The target is a DUF192 domain-containing protein from unclassified Candidatus Micrarchaeota.

Target sequence: MVQVRKKANKRVLWPYCATASTHFRKMKGIMFKKAFEPLLFDFDEEGTRRNAIHSFFCPQFDAVFLDSSKKIVDVIPQIKPWNPFIVPAKPARYLIETPAGDAKRVRVKIGMQLEWK

Starting nanobody binder, numbered sequentially: QVQLVETGGGLVQAGGSLRLSCAASGRTISTYAIAWFRQAPGTEREFVALISSDGRAAYADSVKGRFVISRDNDKNMAYLQMNSLKSEDTAIYYCGAISKEELPRRLLPSSFQYWGQGTQVTVSS

In silico complex, binder last:
């Protein structure tokens, strides 16, 4: 578990965010869950299509994509299940998946710099 | 352990239809998701459609509304009905299989456990 904050003013967006490894194949993330804590992924390499995800067997969620400097580059809210191809608009290295509506609640915006520890 | 064979490809005029079949052997596919990918010369395999073990289907935007994926677990078969074909649908079509337990969050060609040899679909204008 890590705490995710806005870097500029240390505002806590998610006090408890689960972390995932670089091996998505072994990690199901939010698949097969109805409720979940925010989940942080590290893709290891920046990319767009190579870091696309699907939403098979997932509840509805928000996707927050960040580049290697942990700056938000895309926010895709209210992703419905059974979408085969969810692609970040710009190269992303990190992904935070949250319950649907949570990205709006914590007021994330493209260009916002995050940090976590 | 699972062998997949695609059939039903061929030459068809634009606006026409084809039905591809994916025959499985070695093991029942009832617990597998089945997908169709396609590859035109000089490109990477691209996702076309997927049907889950419980029969829910998903489609690439480029084929949605024109293609229908289905399965018949009793015959160990999956199908891709392709309607309103366009020249950009010309490709080698491959069926792939992956168990629910092995499905990762990224849906890449490398994610699938088994692949068929492919069948050529050519759409003439």
């Amino acid at each position: 578990m890590v705490q995710v904050r806005k870097k500029a003013n240390k505002r806590v967006l998610w006090p408890y965010c689960a972390t995932a490894s670089t091996h998505f194949r072994k990690m199901k993330g939010i698949m097969f869950k109805k409720a979940f804590e925010p989940l942080l992924f590290d893709f290891d390499e920046e990319g767009t299509r190579r870091n696309a995800i699907h939403s098979f067997f997932c509840p509805q969620f928000d996707a927050v994509f960040l580049d290697s400097s942990k700056k938000i580059v895309d926010v895709i809210p209210q992703i419905k299940p059974w979408n085969p191809f969810i692609v970040p608009a710009k190269p992303a290295r990190y992904l935070i998946e949250t319950p649907a509506g949570d990205a709006k609640r914590v007021r994330v915006k493209i260009g916002m710099q995050l940090e976590w520890k | 352990q699972v062998q997949l064979v695609e059939t039903g490809g061929g030459l068809v005029q634009a606006g026409g239809s084809l039905r591809l079949s994916c025959a499985a052997s070695g093991r029942t596919i009832s617990t597998y998701a089945i997908a169709w990918f396609r590859q035109a010369p000089g490109t990477e395999r691209e996702f076309v459609a997927l049907i889950s073990s419980d029969g829910r289907a998903a489609y690439a935007d480029s084929v949605k509304g024109r293609f229908v994926i289905s399965r018949d677990n009793d015959k160990n078969m999956a199908y891709l009905q392709m309607n309103s074909l366009k020249s950009e649908d010309t490709a080698i079509y491959y069926c792939g299989a992956i168990s629910k337990e092995e499905l990762p969050r990224r849906l890449l060609p490398s994610s699938f456990q088994y692949w068929g040899q492919g069948t050529q679909v050519t759409v003439s204008s």

All structures and binding effects described here are computed predictions, not measurements.

## Design 1

Binder R56, in CDR2, rests against target W82. What does R56W do?

Prediction: The substitution is predicted to weaken binding greatly, and no reliable complex emerges. A rigid indole may fit beside W82 less easily than a flexible arginine.

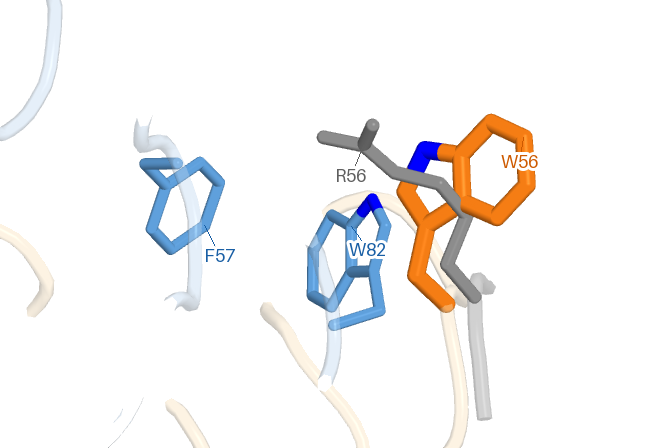
R56W near target F57 and W82, with the old side chain gray, the new one orange and target residues blue. Here and below, any dashes link polar atoms that lie close in one sampled model; the description keeps to bonds found in a majority of the models.

## Design 2

In CDR3, binder R106 contacts target F24 and N51 and hydrogen-bonds to N51 and the R50 backbone. How does R106S fare?

Prediction: Modelled binding weakens, and the binder's placement becomes uncertain. Serine is probably too short to reach those partners.

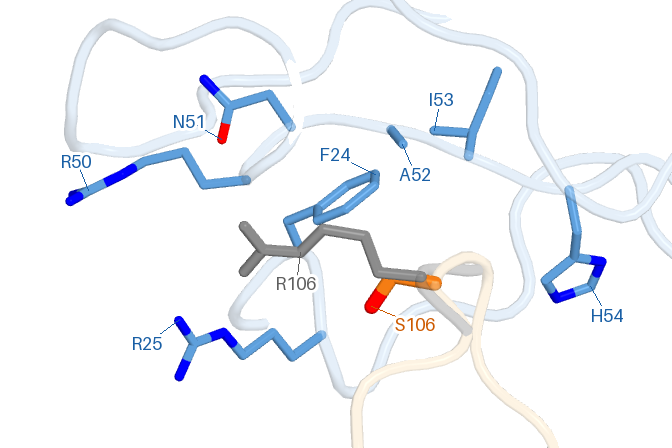
R106S with target F24, R50 and N51.

## Design 3

Binder P104, also in CDR3, hydrogen-bonds through its backbone to target H54. What follows from P104G?

Prediction: It is predicted to strengthen binding, and this design becomes the parent sequence. The H54 bond remains, binder E102 gains a salt bridge with target K26, and binder R105 meets target F41. Glycine's flexibility may let its neighbors settle into better positions.

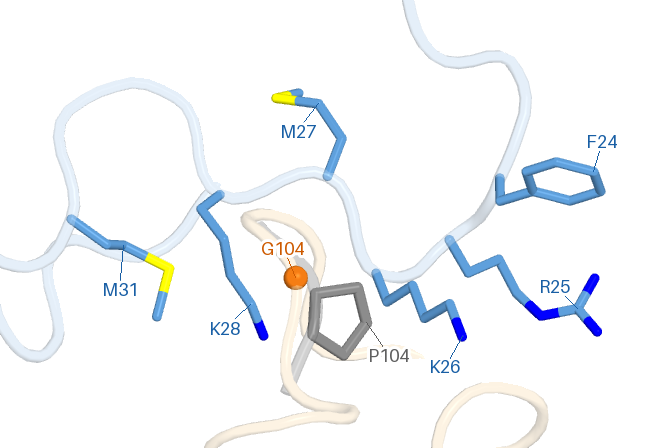
P104G with target R25, K26, M27 and K28.

## Design 4

CDR3 residue L103 lies against target M31, H54 and F57, and its backbone bonds to target K28. What is the effect of L103T?

Prediction: A large loss of binding is expected, with no dependable binding geometry. Shorter and more polar, threonine likely covers this mostly hydrophobic patch poorly.

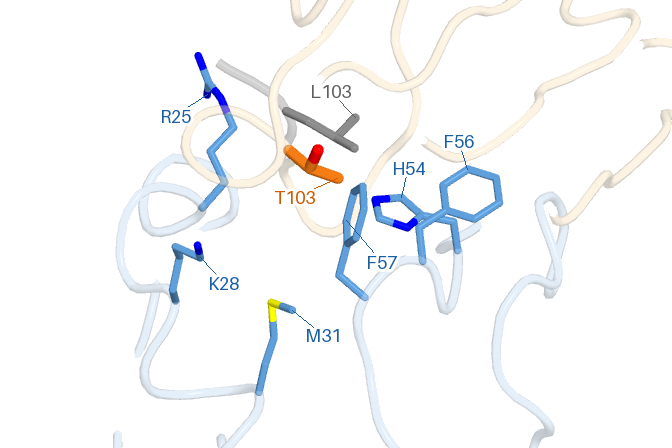
L103T with target K28, M31, H54 and F57.

## Design 5

Binder G104 contributes a backbone hydrogen bond to target H54. What happens when G104A adds a methyl group?

Prediction: Binding is predicted to weaken sharply, leaving the complex ill defined. The loop may favor a backbone shape that glycine adopts more readily.

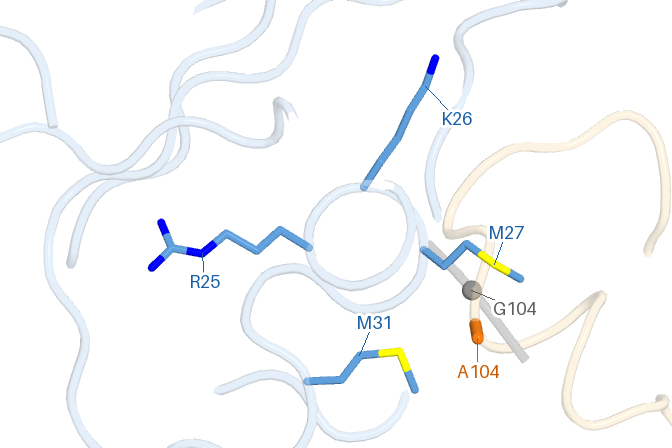
G104A with target R25, K26, M27 and M31.

## Design 6

At the same position, with its backbone bond to target H54, how does G104L compare?

Prediction: This too greatly weakens computed binding and gives no trustworthy arrangement. Since proline was accommodated, backbone shape may matter here as well as bulk.

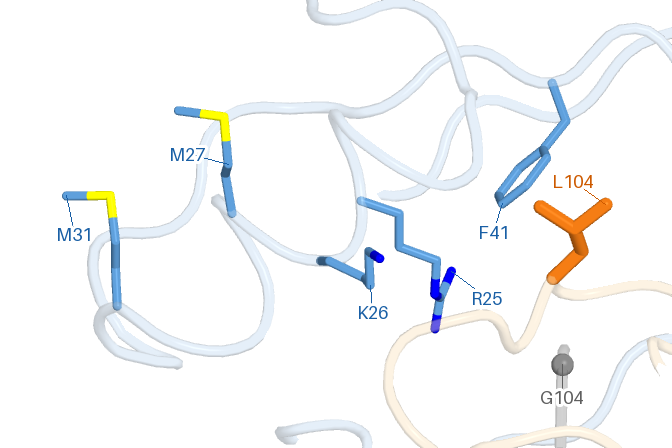
G104L with target R25, K26, M27 and F41.

## Design 7

Binder I34, in CDR1, has no consistent target contact, while binder R106 hydrogen-bonds to target N51 and the R50 backbone. What do I34M and R106K do together?

Prediction: The pair is predicted to strengthen binding, and both enter the parent sequence. K106 keeps the two bonds and lies against target F24 and F43, although binder R105 leaves target F41. M34 still makes no regular contact. Lysine plausibly suits a site with aromatic walls and polar partners for its tip, but neither substitution is tested alone, so the credit cannot be assigned.

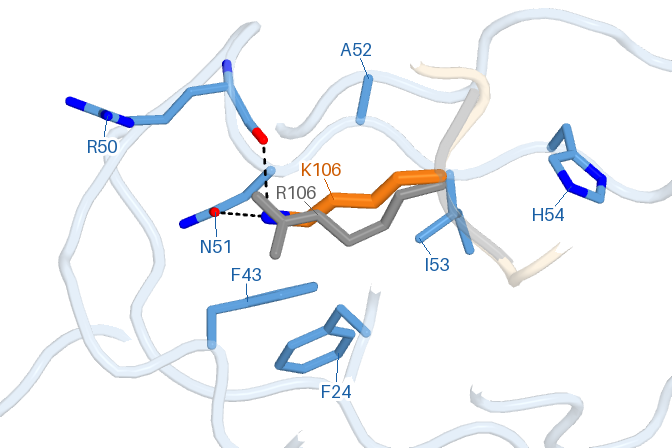
R106K with target F24, F43, R50 and N51.

## Design 8

Binder S52, in CDR2, sits against target W82. What comes of S52A?

Prediction: Modelled binding strengthens, and A52 joins the parent sequence. It still touches W82, and binder R105 gains contact with target F24. A small nonpolar group may suit the tryptophan ring better than a hydroxyl does.

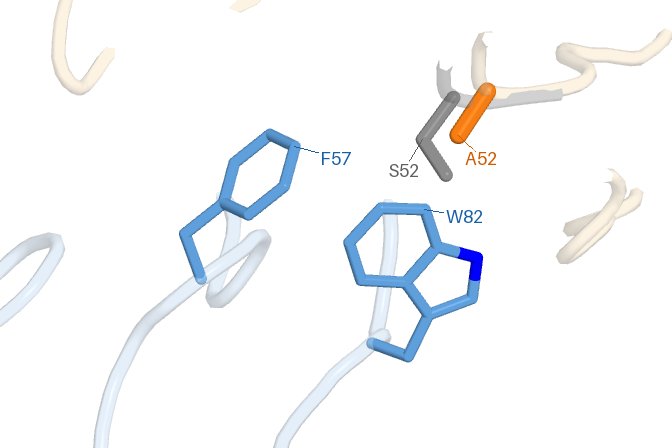
S52A with target F57 and W82.

## Design 9

Binder R56 still leans on target W82. How does R56Y change things?

Prediction: Tyrosine is predicted to weaken binding. It retains the W82 contact, but binder G104 loses a backbone bond with target R25, and binder R105 and K106 both leave target F24. An aromatic ring here may shift the binder enough to disturb CDR3.

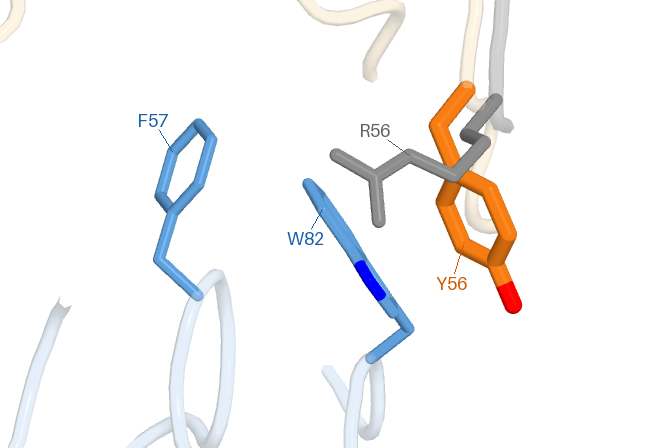
R56Y with target F57 and W82.

## Design 10

The backbone of binder G104 now bonds to both target H54 and the target R25 backbone. What does G104A do in this parent sequence?

Prediction: Expected binding weakens. A104 touches target K26 and keeps the H54 bond, but the R25 bond disappears, as does the contact between binder R105 and target F24. The methyl group seems to nudge the loop out of its closest fit.

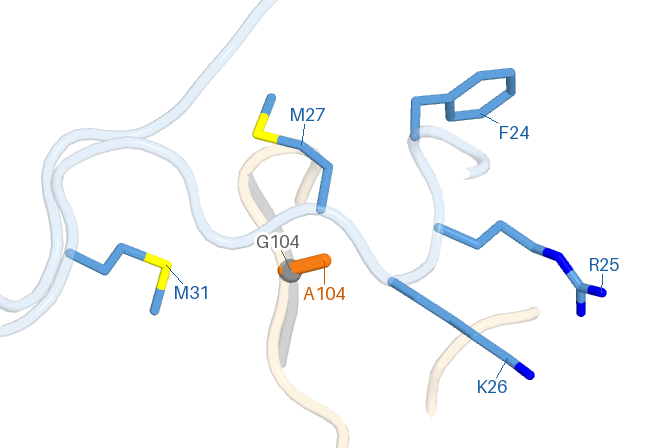
G104A with target F24, R25, K26 and M27.

## Design 11

In CDR3, binder R105 contacts target F24, K28, M31 and C58 and forms a salt bridge with target E97. It pairs backbones with target M27 and H54, and its side chain also bonds to the H54 backbone. What results from R105K?

Prediction: The substitution is predicted to weaken binding greatly. Lysine keeps the salt bridge and backbone pairing but lies against target F41, I53 and E97 instead, losing the side-chain bond to the H54 backbone. Binder K106 gains contact with target N51, while binder L103 loses its bond to target K28. Charge alone appears insufficient, and arginine's flat, multiply bonding tip probably matters.

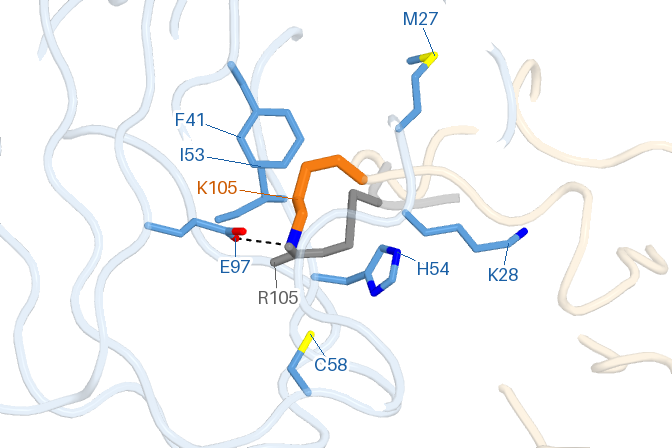
R105K with target F41, I53, H54 and E97.

## Design 12

Binder L107, in CDR3, rests on target F56. What does L107S bring?

Prediction: Computed binding weakens steeply, and the binder finds no convincing position. A small polar residue likely leaves the F56 ring poorly covered.

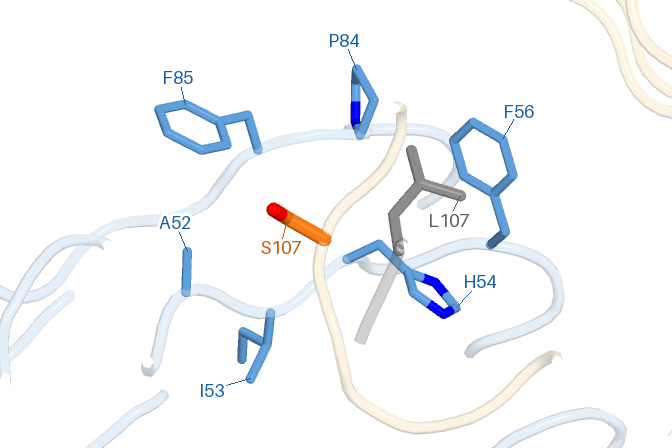
L107S with target H54, F56, P84 and F85.

## Design 13

Binder K106 lies along target F24 and F43 and bonds to target N51 and the R50 backbone. How does K106P fare?

Prediction: Much weaker binding is predicted, without a credible complex. Proline cannot supply those side-chain bonds and may also distort the loop.

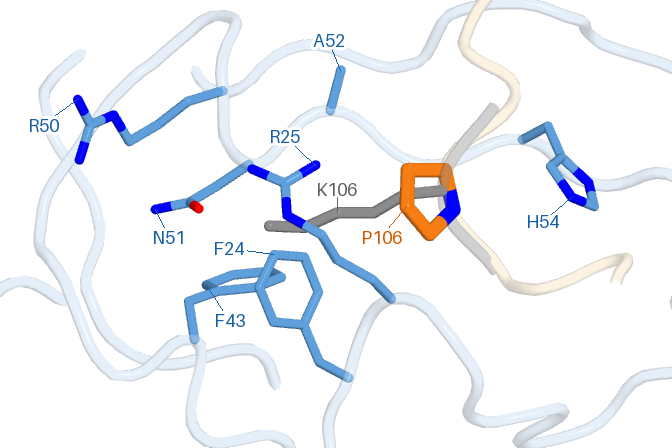
K106P with target F24, F43, R50 and N51.

## Design 14

Binder Y59 in CDR2 only grazes target P84, and binder S111 in CDR3 only grazes target R25. What do Y59I and S111D do together?

Prediction: Predicted binding is essentially unchanged, and neither substitution is kept. I59 remains marginal, while D111 contacts R25 and forms a salt bridge with it. Meanwhile binder G104 loses its R25 backbone bond, and binder R105 and K106 leave target F24. These gains and losses may cancel.

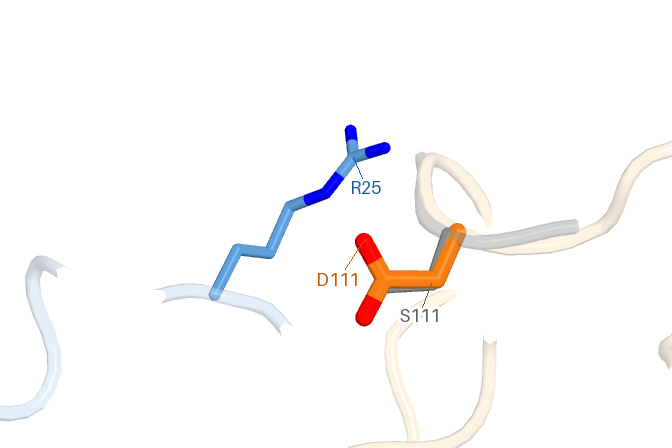
S111D with target R25.

## Design 15

Binder R105 links target H54 and E97 among other partners, and binder K106 reaches target F24, F43, R50 and N51. What follows from R105A with K106H?

Prediction: Together they are predicted to weaken binding severely, and no reliable placement is found. Alanine cannot bridge to E97 and histidine lacks lysine's reach, though their separate effects are unknown.

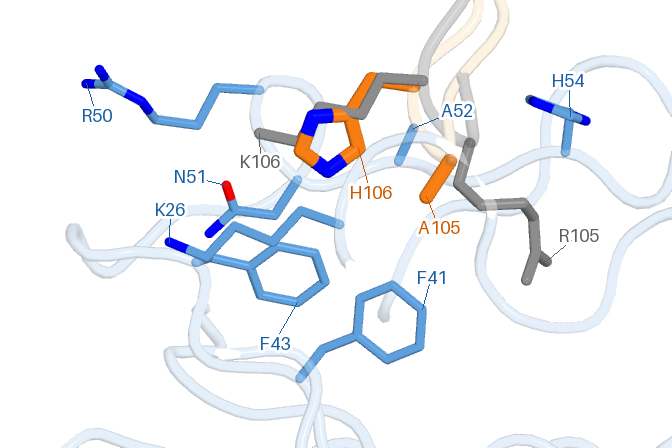
R105A and K106H with target F43, R50, N51 and H54.

## What the predictions favor

The best sequence is design 8, carrying I34M, S52A, P104G and R106K. It is predicted to bind much more strongly than the starting nanobody, with moderate confidence in the modelled interface.

Final sequence: QVQLVETGGGLVQAGGSLRLSCAASGRTISTYAMAWFRQAPGTEREFVALIASDGRAAYADSVKGRFVISRDNDKNMAYLQMNSLKSEDTAIYYCGAISKEELGRKLLPSSFQYWGQGTQVTVSS

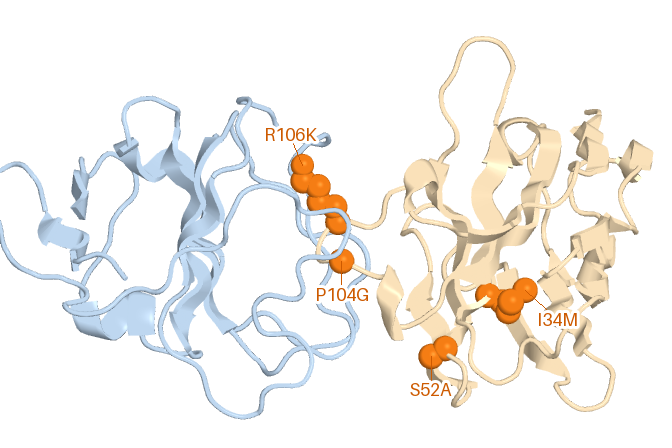
The final complex, with the target pale blue, the binder pale orange and side chains that differ from the start as orange spheres.

The predictions favor an interface carried by binder positions 103 to 107. Leucines at 103 and 107 cover the target's M31, F56 and F57 surface. Glycine at 104 allows backbone bonds to target R25 and H54. Position 105 calls for arginine, reaching target E97 and the H54 backbone, and 106 suits a long, positively charged side chain that reaches target R50 and N51.

Beside target W82, the models prefer a small nonpolar residue at binder 52 and arginine over tryptophan or tyrosine at 56. Binder F47, L50 and A58, none of them varied, add contacts across target F56, P84 and F85.

The predictions argue against small polar residues at 103 or 107, alanine or leucine at 104, lysine at 105, and serine or proline at 106. A new contact at the edge offers little expected benefit when the central loop loses its own.